# A minibinder for Hfq, one side chain at a time

Our target is the RNA-binding protein Hfq from Bacillaceae.

Target sequence: MVEIQNVFLEELKKNQTNVTVFTTNGVQLRGTIQNFDKFCVVLSVNGKQQLLFKHAISTISPQTPVQIHQQK

Starting binder: SNSRRFAFRFIDFEGERRAYIFEFAETDDPNILRLTVFAIDPDKVGDRSAEQEGLSMPVPRSQMDSILSSARLSQAGFPGESMEEIPN

Every structure and every effect on binding that we discuss is a computational prediction, with no measurement behind it.

## Strand 4 and the early turns of helix 1

We begin with Q52M on the binder's strand 4, where the glutamine rests against target F39. The variant ranks about level with the start, which stays the running best. Methionine finds no lasting contact with Hfq, so the original contact probably contributes little.

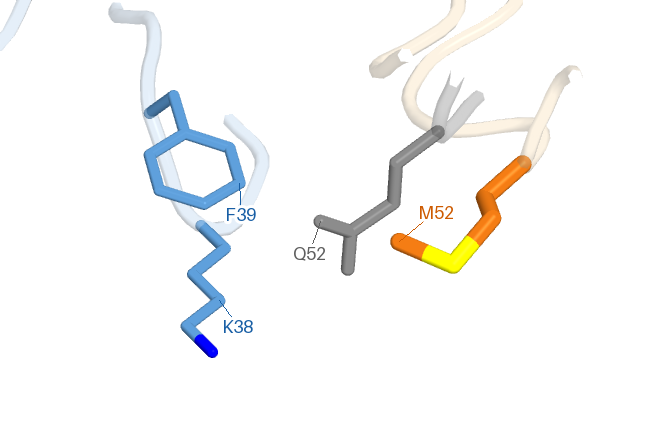
Q52M beside target K38 and F39, with the old side chain in gray, the new one in orange and the target's residues in blue. These views use one predicted model apiece and draw its polar contacts as dashes; some don't hold up in repeat predictions, and the text doesn't count them.

Now take I67H, on helix 1, where the isoleucine lies against target Q49. This one ranks lower, and we keep the isoleucine. The variant cannot be placed reliably on Hfq, so we can only infer that a polar ring is a poor substitute for a branched hydrocarbon here.

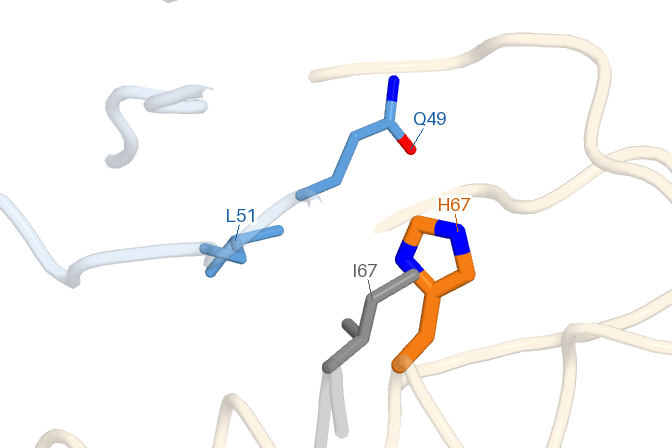
I67H, with target Q49 and L51.

A turn earlier on the helix, Q63F replaces a glutamine that hydrogen-bonds to the backbone of target Q49. It ranks far worse than the running best. Its binding arrangement is uncertain, but the chemistry suggests a reason: phenylalanine adds bulk and has no polar group to make that bond.

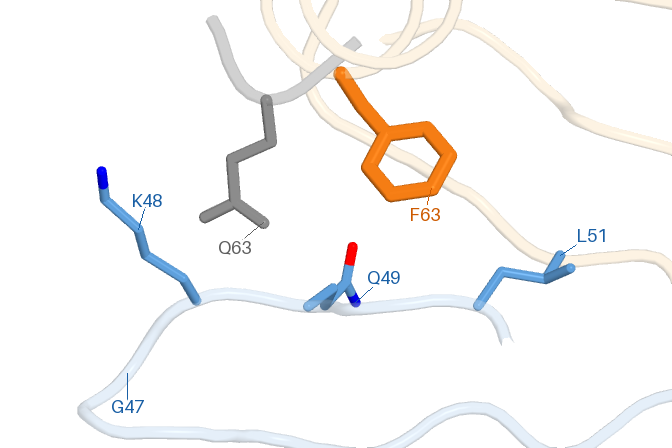
Q63F among target G47, K48, Q49 and L51.

## The binder's sheet and the neighboring helix

Over on strand 2, R18M removes the charge from a side chain that leans on target H55. The ranking hardly moves, and arginine stays. Methionine reaches the same histidine, which suggests that this contact does not need a positive charge.

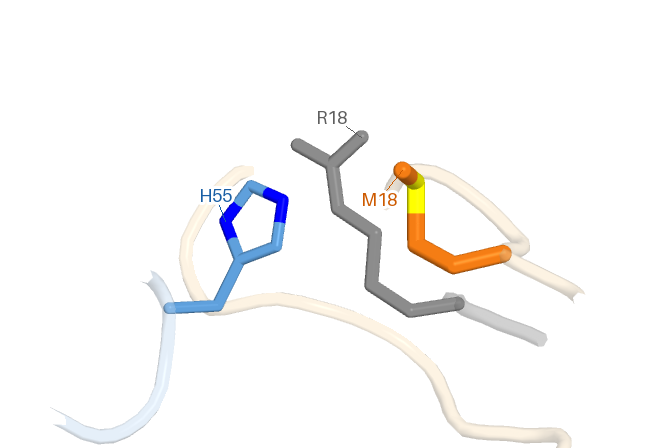
R18M next to target H55.

Our next step is L55K, on strand 4. The leucine touches target D37 and hydrogen-bonds to it through the binder's backbone. Lysine underperforms in silico and is dropped. You might expect a salt bridge to the aspartate, but there is no dependable structure to support one. Perhaps leucine's compact, nonpolar shape matters more here than an opposite charge.

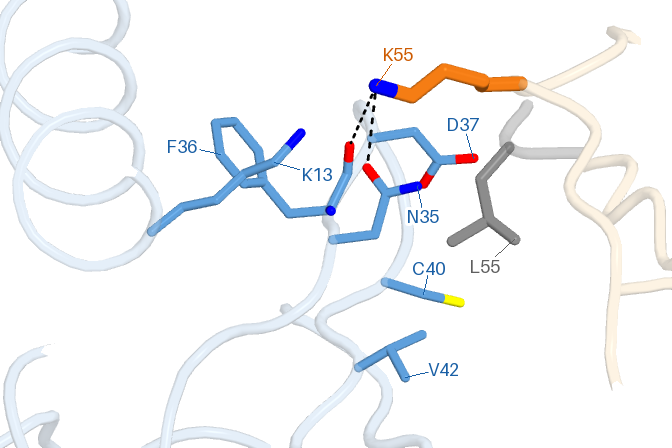
L55K, with target residues including N35, F36, D37 and V42.

What about adding just a hydroxyl? F22Y does that to a strand 2 ring that sits against target L51 and F53. The design ranks far lower, and the start remains the running best. The variant's position on Hfq is unresolved; plausibly, this nonpolar spot has neither room for a larger side chain nor a partner for its hydroxyl.

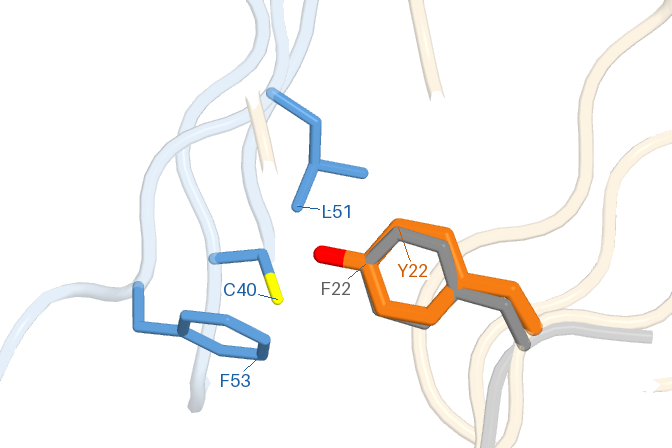
F22Y near target C40, L51 and F53.

With R18H we return to the strand 2 arginine and its contact with target H55. The result is essentially a tie, so we do not carry it forward. Histidine keeps that contact, while elsewhere binder Q63 settles against target Q49 and binder I67 against target L51. Extra contacts, you will notice, need not raise the ranking.

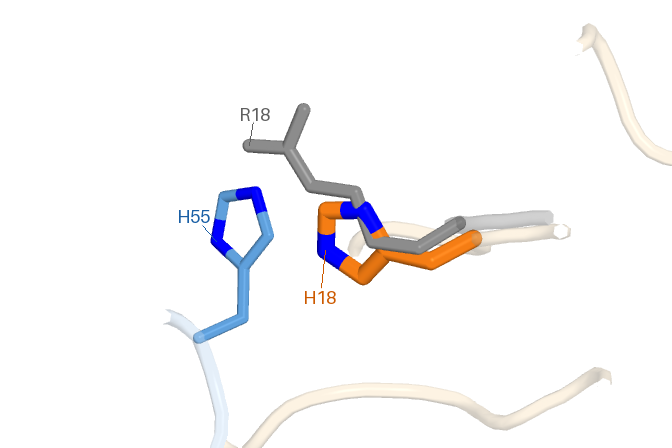
R18H alongside target H55.

Back on helix 1, Q63M puts a flexible side chain of similar size in place of the glutamine bonded to the backbone of target Q49. It ranks worse, and glutamine stays. We get no trustworthy placement, but methionine and phenylalanine both lack the amide, which points to the hydrogen bond as the likely loss.

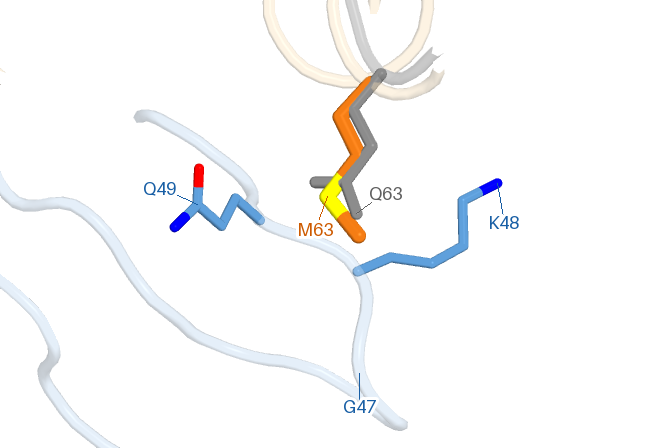
Q63M, with target G47, K48 and Q49.

Then comes R18Q, a neutral amide replacing the arginine that lies along target H55. It ranks much like the running best, which is still the start. Glutamine also meets H55. Since arginine, methionine, histidine and glutamine all manage this, the position appears tolerant of quite different chemistry.

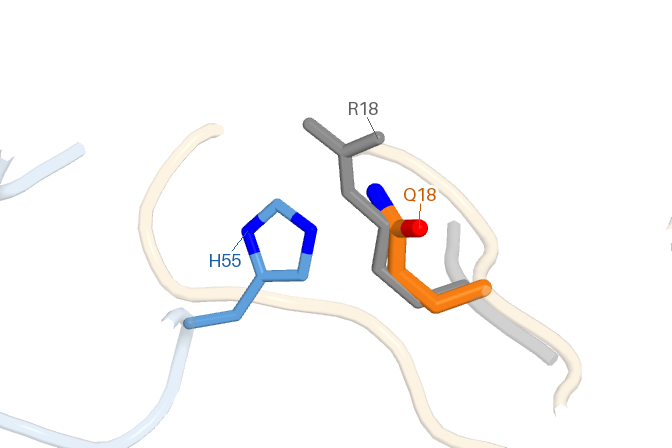
R18Q and target H55.

## Around target F53 and D37

At the far end of helix 1, Q75L changes a glutamine that only grazes target N25 and F53. This mutation outperforms the start in silico and gives us a new running best. Leucine now lies against target F53, while binder F10 loses its contact with that ring. A hydrocarbon side chain probably covers the aromatic surface more favorably than an amide does.

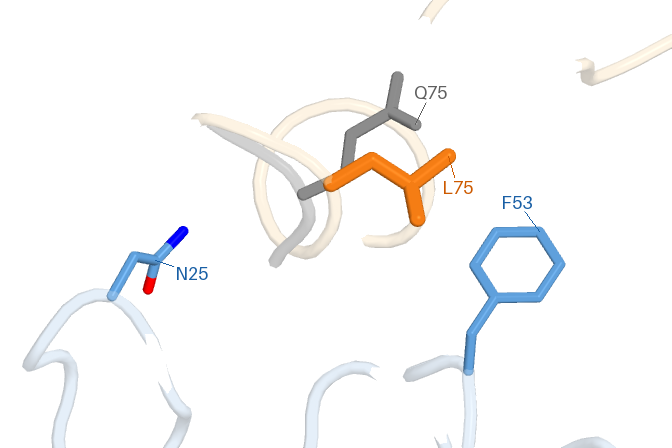
Q75L beside target N25 and F53.

On that background we try G54R, at a strand 4 glycine in only glancing contact with target D37. It ranks far worse, so glycine remains. With no reliable model of the complex, contacts cannot tell us why. Arginine may be too large, or the backbone may need a conformation that glycine adopts more easily.

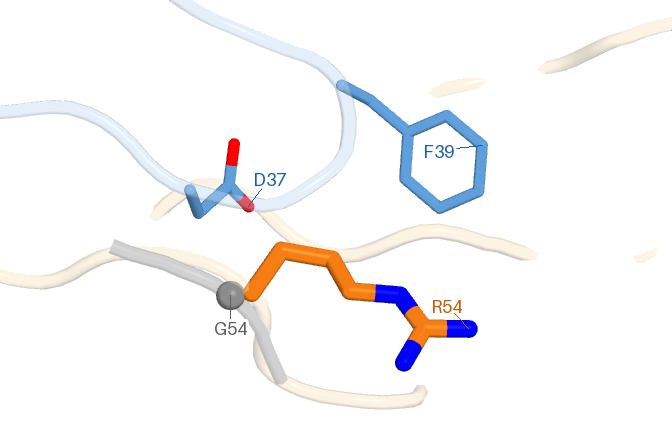
G54R near target D37 and F39.

Next door to the new leucine, S74N lengthens a helix 1 serine that touches target L52. The variant ranks higher, making S74N/Q75L the running best. Asparagine keeps the L52 contact and adds a hydrogen bond to the backbone of target F53. Elsewhere, binder L55 gains contact with target V42, and the backbone bond between binder A71 and target L51 is lost. The likely advantage is reach: the amide can meet a backbone group too distant for serine.

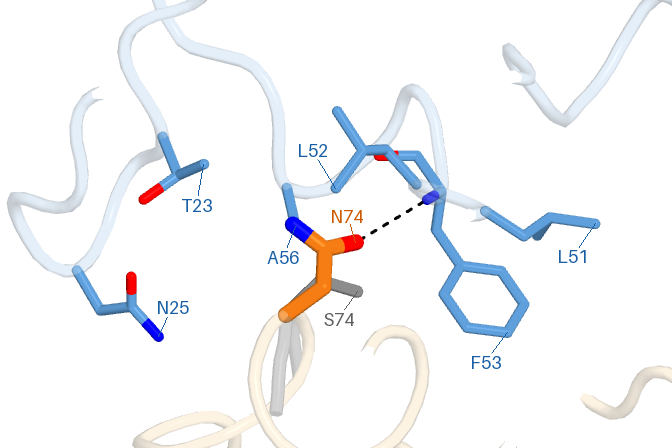
S74N, with target residues including N25, L52 and F53.

## Strand 2 facing target L51

Now consider F22V, which trades the ring lying against target L51 and F53 for a small, branched side chain. It ranks far better, and the running best becomes F22V/S74N/Q75L. Valine keeps the L51 contact and gives up F53. Binder V37 and I67 now touch target L51 too, and binder A71 regains its backbone bond to it. Phenylalanine may have been propping the surfaces apart, which would also fit the result with the larger tyrosine.

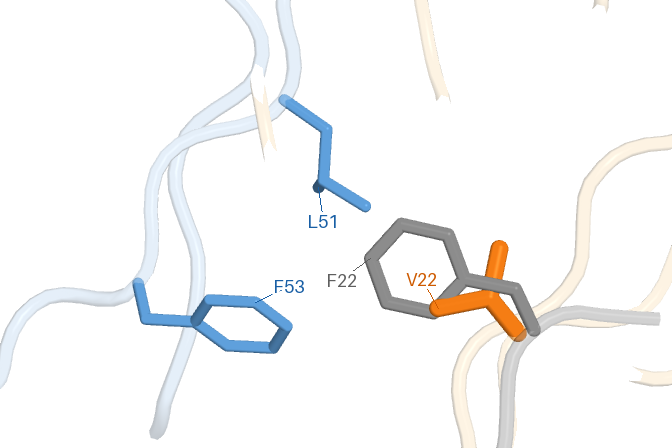
F22V facing target L51 and F53.

V22A trims the same position further, removing the branches that meet target L51. The two designs rank about equally, and we keep valine. Alanine only brushes L51, and both the contact from binder I67 and the backbone bond from binder A71 to that residue disappear. Meanwhile, the backbone of binder S56 gains a hydrogen bond to target N35. These changes may offset each other; avoiding bulk at position 22 seems to matter more than filling the space exactly.

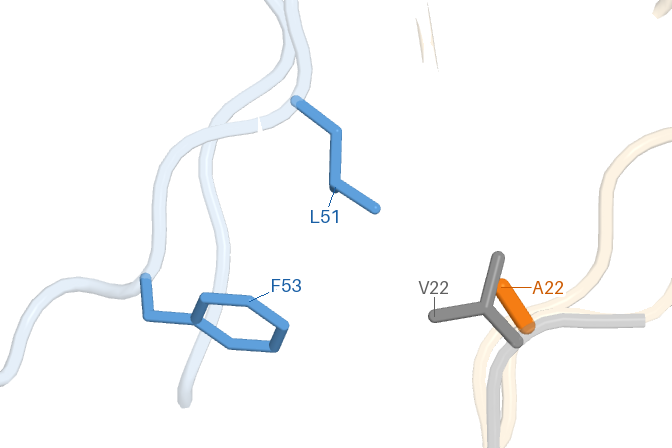
V22A, with target L51 and F53.

## From the rim to the middle of helix 1

In a binder loop, F13T swaps a ring resting on target T24 for a small polar side chain. We see no real change in rank, and the running best stands. Threonine makes no persistent contact, so this loop interaction looks dispensable.

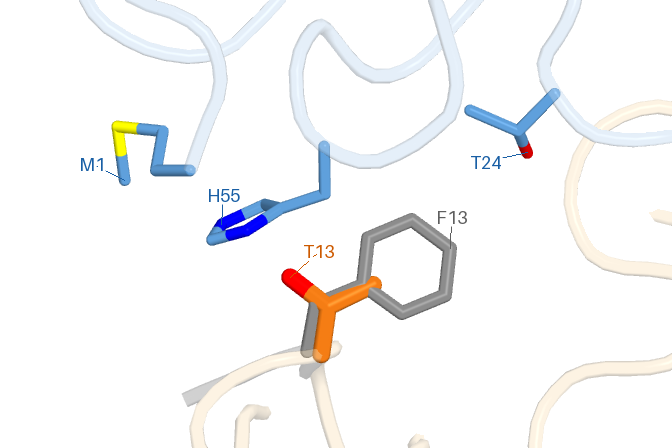
F13T near target M1, T24 and H55.

E26R reverses a charge on strand 2, at a glutamate with no regular partner on Hfq. It ranks on a par with the running best and is left behind. Arginine finds no partner either, which probably explains the indifference, although binder I67 does lose its contact with target L51.

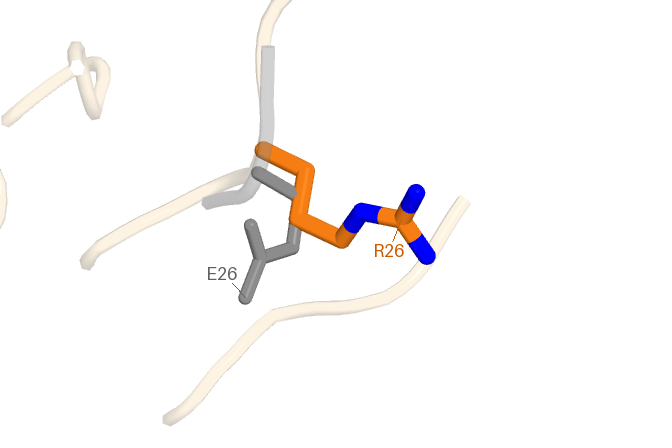
E26R, with no target residue close enough to draw.

A71G removes a methyl group from helix 1. The alanine nestles against target L51 and F53, and its backbone hydrogen-bonds to that of L51. Glycine underperforms in silico by a wide margin, so alanine stays. Position 71 loses its steady hold on the target, and the losses spread: binder Y20 leaves target H55, binder V37 leaves target L51, and binder Q63 loses its bond to the backbone of target G47. Binder F10 does regain target F53. The methyl probably seats the helix, and glycine's flexibility may loosen it further.

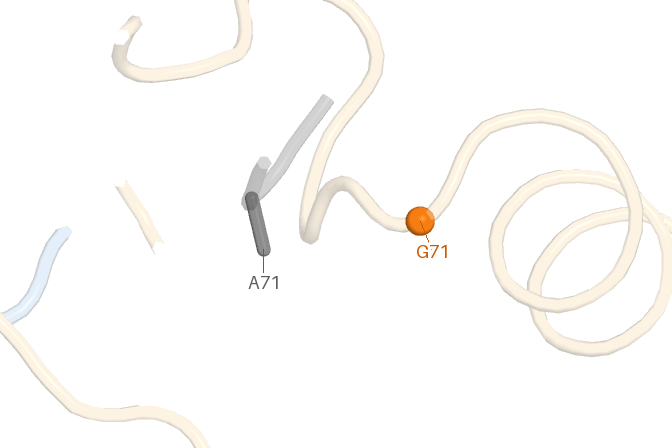
A71G, with the old binder laid onto the new pose and no target residue close enough to draw.

## The interface as a whole

Our best design overall is F22V/S74N/Q75L. It ranks far higher than the start, and its interface is predicted with confidence.

Final binder: SNSRRFAFRFIDFEGERRAYIVEFAETDDPNILRLTVFAIDPDKVGDRSAEQEGLSMPVPRSQMDSILSSARLNLAGFPGESMEEIPN

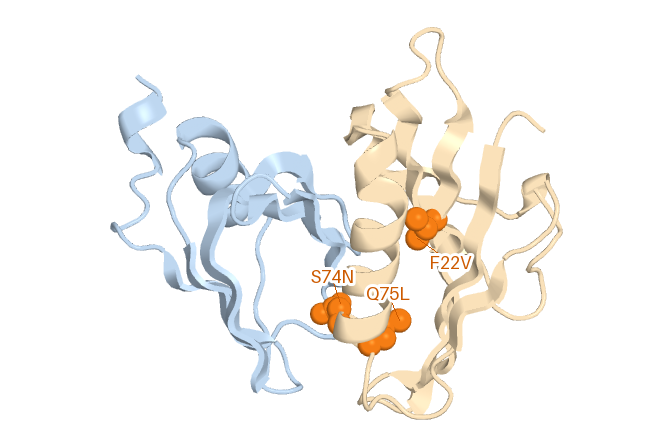
The whole final complex, with Hfq in pale blue, the binder in pale orange and the side chains that differ from the start as orange spheres.

So what does Hfq want from a binder? The predictions favor closely fitted nonpolar side chains around target L51 and F53. On the binder, that means valine or alanine at 22, isoleucine at 67, alanine at 71 and leucine at 75. Binder F8, Y20 and V37 also line this patch, though no step tests them. On strand 4, the predictions favor glycine at 54 and leucine at 55, with the leucine covering target F36, D37, C40 and V42.

They also favor amides that reach the target's backbone: binder Q63 bonds to target G47 and Q49, and binder N74 to target F53. Binder positions 13, 18, 26 and 52 tolerate the mutations tried.

For stronger predicted binding, avoid aromatic bulk at binder position 22, long positive side chains at 54 and 55, nonpolar replacements at 63, histidine at 67 and glycine at 71.